The starting design is a nanobody modelled against a mostly helical surface of the anaerobic benzoate catabolism transcriptional regulator from Enhygromyxa salina.

Target sequence: MDIEERPNWGPSEVELGRHLRQLRLDLSLGEEQVATRSGLQIEVIRALELGQHAADVDTLRSFAQALDMGLGELFTLWERQVLARRWGV

Starting binder: QVQLQESGGGLVQAGGSLRLSCAASGNILYILLMGWYRQAPGKERELVAGISYSGITKYADSVKGRFTISRDNAKNTVYLQMNSLKPEDTAVYYCAVLAVTSRPPLRLRDYWGQGTQVTVSS

Numbering is sequential along each chain, not an antibody scheme. All structures and binding effects here come from computation rather than experiment.

In CDR1, L29, Y30, L32 and L33 lie along the target's F75 to W87 stretch. In CDR2, S52, S54 and the backbone of Y53 hydrogen-bond to target E79. CDR3 sets L106 against target A55, D56 and L60, while D110 forms a salt bridge with target R86.

## Mutant 1

The changes are S54->N + T101->A + L106->I. Predicted verdict: neutral. N54 keeps the hydrogen bond to target E79 and adds one through its backbone, I106 extends leucine's contacts to target L16, and position 101 stays off the interface. Extra contacts need not improve a design, and the starting sequence stands.

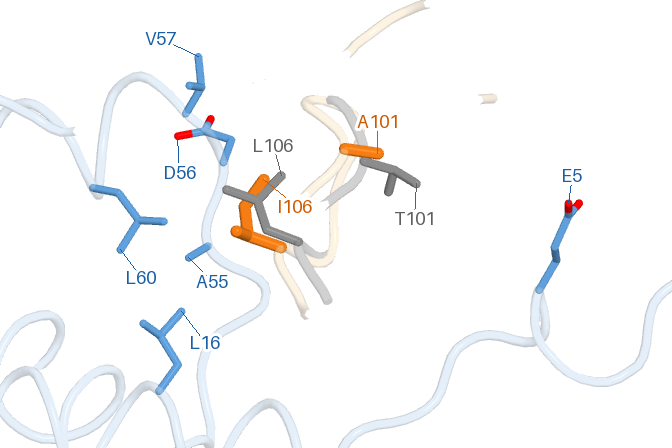
L106->I and T101->A with target L16, A55, D56 and L60; old side chains are gray, new ones orange and target residues blue. The close-ups each come from a single predicted structure, whose polar contacts are dashed; the discussion ignores those that don't recur across predictions.

## Mutant 2

The L29->F + L32->F mutant is expected to bind less tightly than the starting design. Position 29 keeps target V57 but loses F75, while position 32 leaves target W78 and V82 for F75. The binder shifts, perhaps to accommodate two rings at once. Neither change is kept.

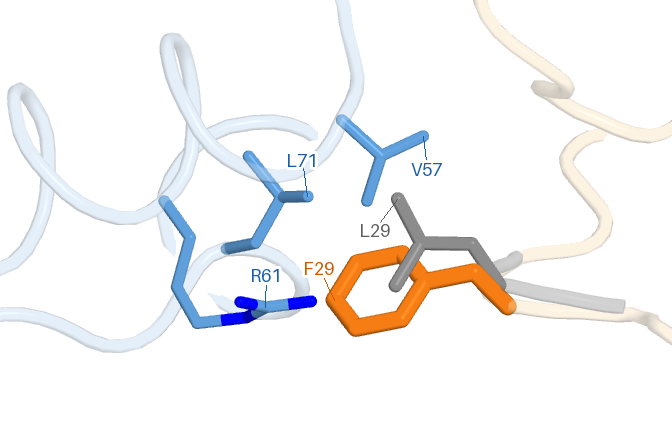
L29->F with target V57, R61 and L71, the old binder laid onto the new pose.

## Mutant 3

The sequence containing L33->I + T101->D binds with about the same predicted tightness. I33 retains target L83 and W87 but loses R86, and D101 finds no steady partner. A shift brings binder R107 and L108 to target S12, possibly compensating. The starting design stays.

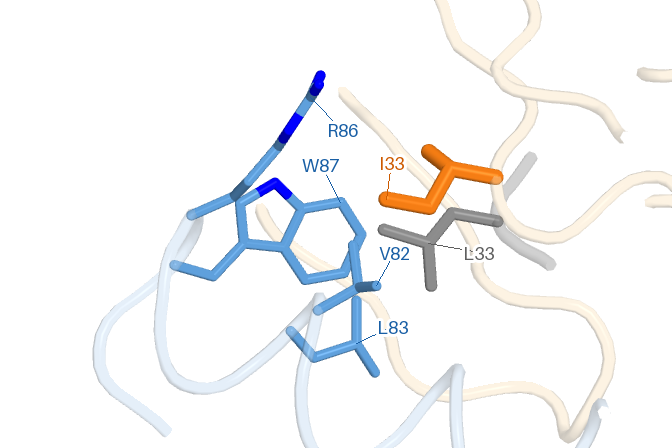
L33->I with target V82, L83, R86 and W87.

## Mutant 4

With Y30->G, modelled engagement with the target remains steady. Removing the tyrosine costs a hydrogen bond to target T76 and most of its contact with F75. The binder shifts so that L32 and Y53 cover F75, which may offset the loss. The change is not kept.

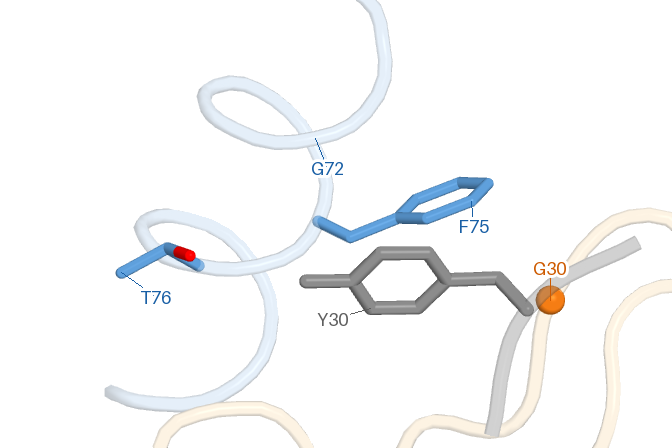
Y30->G with target G72, F75 and T76.

## Mutant 5

Next comes S52->D + S102->Q. Predicted verdict: a large loss. S52 had hydrogen-bonded to target E79, whereas S102 only grazed target V57. The mutant cannot be placed reliably, so its contacts are unknown. Repulsion between D52 and E79 is a plausible cause, though not isolated. Both changes are dropped.

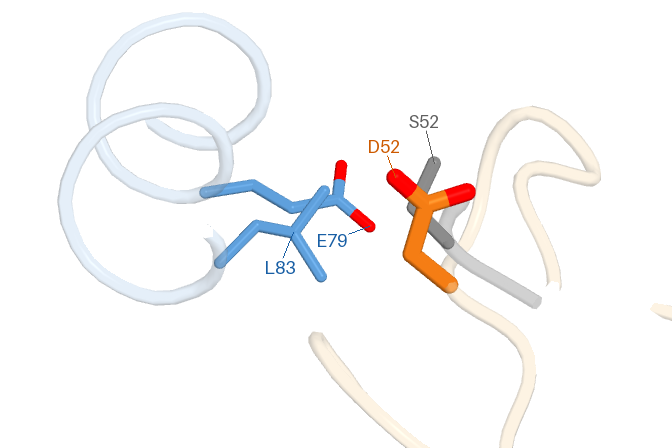
S52->D with target E79 and L83.

## Mutant 6

The Y53->S mutant is expected to bind about as well as the starting design, which stays. The backbone hydrogen bond to target E79 survives, and serine adds its own. A residue that works through its backbone can plausibly spare its ring.

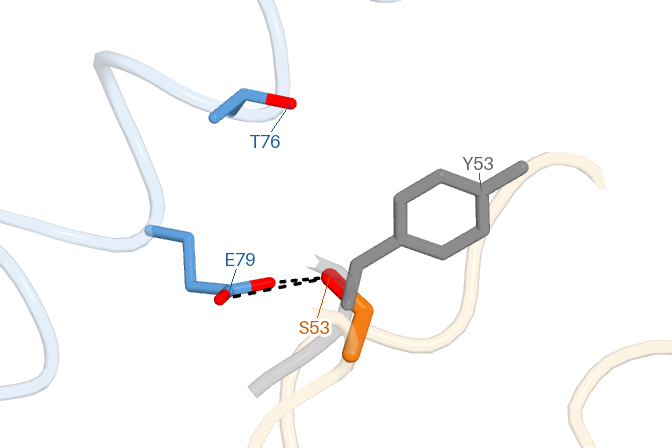
Y53->S with target T76 and E79.

## Mutant 7

The sequence containing P105->L + L106->V is predicted to bind more tightly. Where proline only brushed the target, L105 rests on A54 and D56. V106 keeps leucine's partners, adds target V57 and forms a backbone-to-backbone hydrogen bond with target A55. The pose shifts, and the shorter valine may let the loop sit closer, but credit belongs to the pair. This becomes the best design so far.

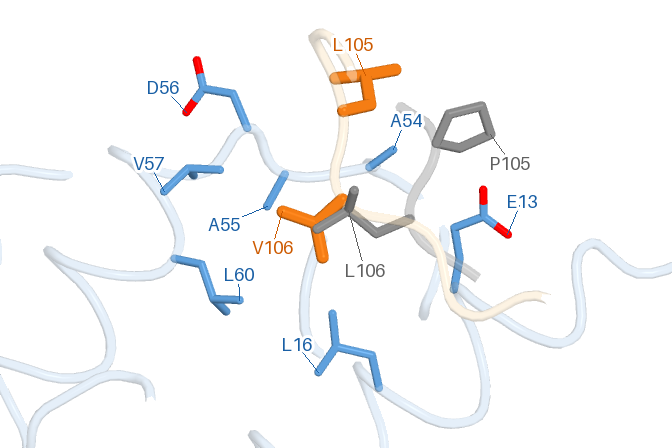
P105->L and L106->V with target A54, A55, D56, V57 and L60.

## Mutant 8

With D110->M, predicted engagement fades. The salt bridge to target R86 gives way to contact with target I3, and binder Y37 and L47 lose target W87. Either the missing charge or the wider rearrangement could be responsible. D110 stays.

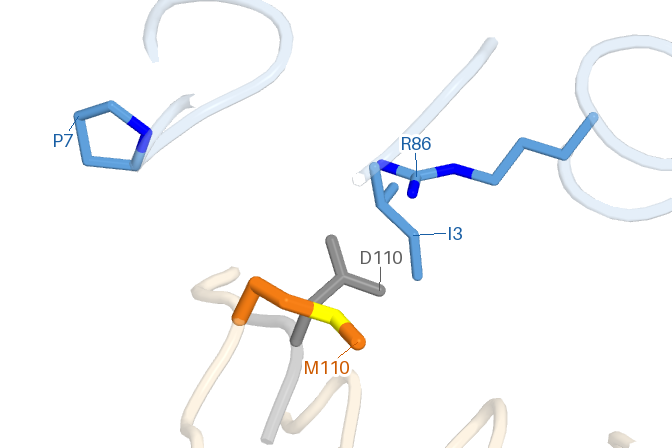
D110->M with target I3, P7 and R86.

## Mutant 9

The change is L33->V. Predicted verdict: a loss. Leucine spans target V82, L83, R86 and W87, while valine reaches only W87, and binder Y37 and K58 lose their hydrogen bonds to that residue. Valine appears too short for this patch, so L33 stays.

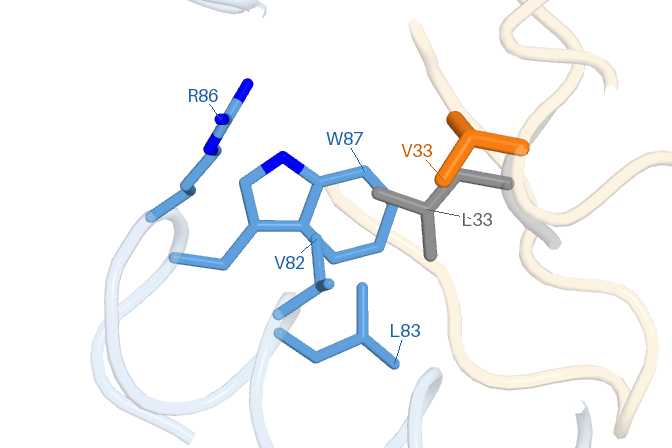
L33->V with target V82, L83, R86 and W87.

## Mutant 10

The L33->F + G50->Q mutant is expected to bind far less tightly than the best design so far. F33 loses target R86, and Q50 presses on target W87, which glycine scarcely met. Binder Y30 and L32 also lose contacts, suggesting that the combined bulk disturbs the fit along the helix. Both changes are dropped.

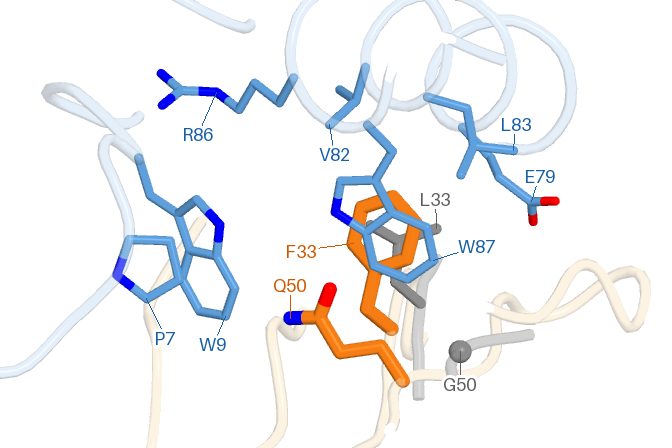
L33->F and G50->Q with target V82, L83, R86 and W87.

## Mutant 11

The sequence containing Y30->W binds more tightly in the prediction. Tryptophan gives up tyrosine's hydrogen bonds to target T76 and E79 but covers G72 as well as F75, and binder L32 also reaches F75. Glycine leaves a helix surface open, which may suit a broad ring. W30 is carried forward.

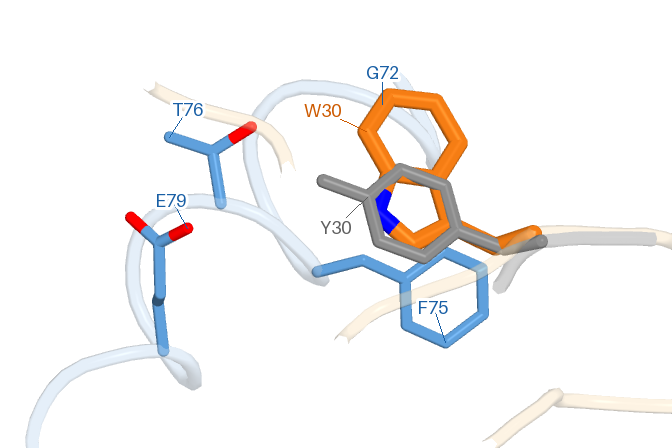
Y30->W with target G72, F75, T76 and E79.

## Mutant 12

With W30->I + I56->N, computed engagement weakens. I30 holds target F75 but not G72. N56 keeps target L83 and adds a hydrogen bond to E79, while binder L32 loses F75 and binder L33 loses L83. Reduced nonpolar packing probably outweighs the new bond. Neither change is kept.

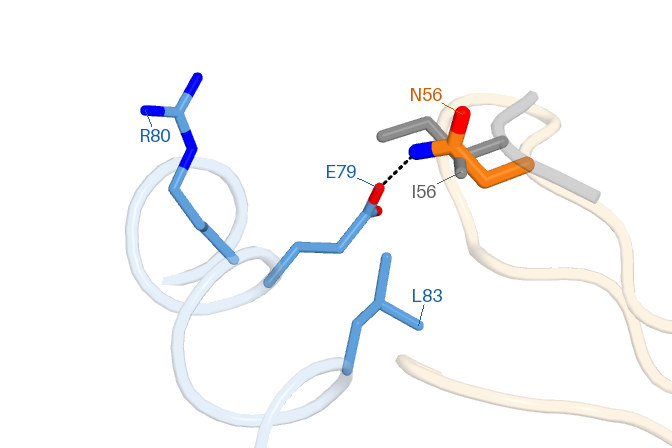
I56->N with target E79, R80 and L83.

## Mutant 13

The changes are L32->F + L105->P + D110->E. Predicted verdict: a gain. F32 adds target V82 to leucine's F75 and W78. The restored P105 keeps only target A54, but binder P104 and R107 pick up target D56 and E13. E110 abandons the R86 salt bridge and merely skims the target's E5 to N8 loop.

Fuller packing by F32 may help, although the same change accompanied a predicted loss alongside F29, and nothing here is isolated. All three changes are carried forward.

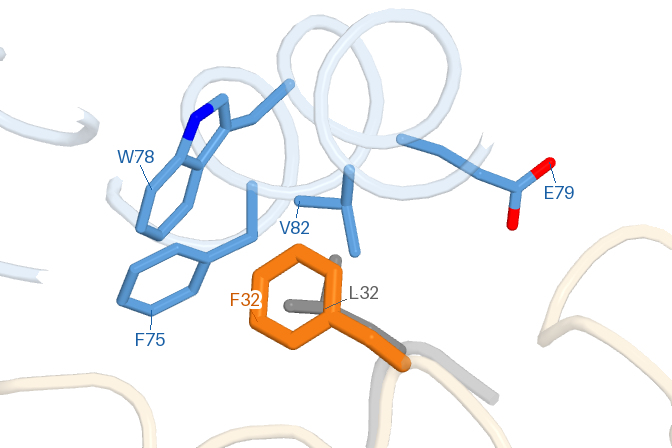
L32->F with target F75, W78, E79 and V82.

## Mutant 14

The I51->P + Y53->N mutant is expected to bind far less tightly. N53 adds a hydrogen bond to target E79, but position 51 loses its faint contact with target W87, and binder F32 and L33 lose packing. Since position 53 tolerated serine, the likelier cause is proline distorting the strand leading into CDR2. Both changes are dropped.

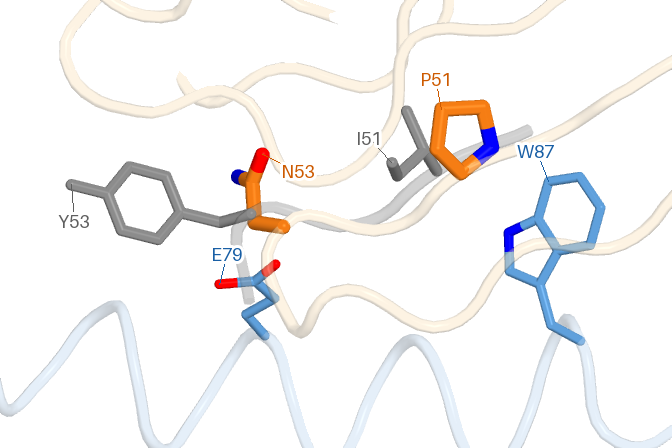
I51->P and Y53->N with target E79 and W87.

## Mutant 15

The sequence containing W30->R + S102->D + E110->D is predicted to bind more loosely. R30 keeps target F75 but replaces packing on G72 and T76 with hydrogen bonds. Positions 102 and 110 remain marginal, and the R86 salt bridge does not return. Losing the broad ring is a reasonable but unproven explanation. None of these changes is kept.

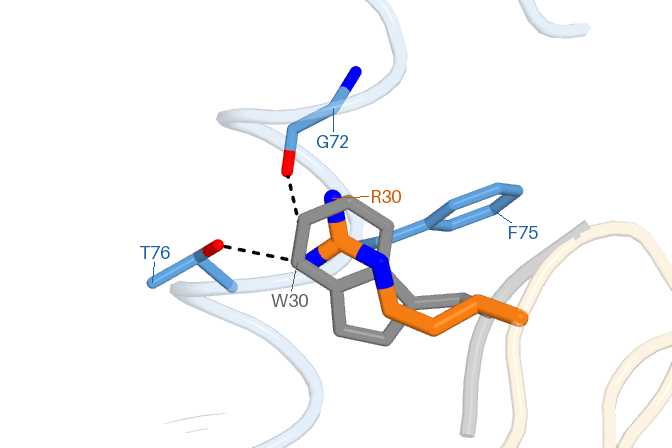
W30->R with target G72, F75 and T76.

## Mutant 16

With F32->L + V97->Y + Y111->L, predicted engagement falls sharply. L32 keeps target W78 and gains E79 but loses F75 and V82. Positions 97 and 111 have no steady target contact before or after, so contacts cannot reveal their share; they may affect how CDR3 is supported. The changes are dropped.

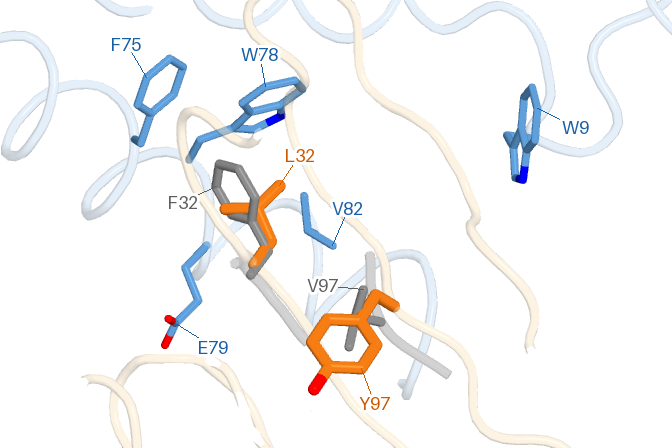
F32->L and V97->Y with target F75, W78, E79 and V82.

## What the target favors

The best design overall is mutant 13, predicted to bind far better than the start. Its net changes are Y30->W + L32->F + L106->V + D110->E.

Final binder: QVQLQESGGGLVQAGGSLRLSCAASGNILWIFLMGWYRQAPGKERELVAGISYSGITKYADSVKGRFTISRDNAKNTVYLQMNSLKPEDTAVYYCAVLAVTSRPPVRLREYWGQGTQVTVSS

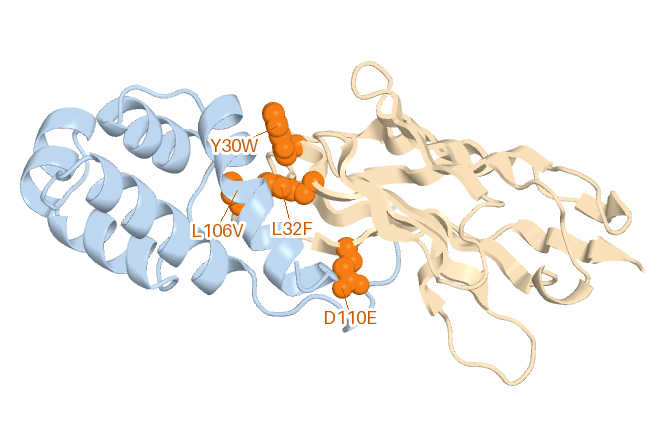
The final complex, with the target pale blue, the binder pale orange and side chains that differ from the start as orange spheres.

Along the target's G72 to W87 stretch, the predictions favor large nonpolar CDR1 side chains. Binder W30, over G72, F75 and T76, has the clearest support, while F32, over F75, W78 and V82, is supported only in combination. Binder position 33 suits leucine or isoleucine against target L83 and W87.

Target E79 is served by neutral hydrogen-bond donors: binder S52, the backbone at 53, and serine or asparagine at 54. In CDR3, the favored arrangement pairs the backbone of V106 with target A55 and that of L108 with target S12, with R107 forming a salt bridge to target E13. An acidic residue at binder position 110 fits the results, but its bridge to R86 is dispensable.

The predictions disfavor valine at binder position 33 and methionine at 110. Less certainly, because the changes came in groups, they argue against a negative charge at 52, proline at 51, combined bulk at 33 and 50, paired phenylalanines at 29 and 32, replacing W30, and altering 97 and 111 along with F32.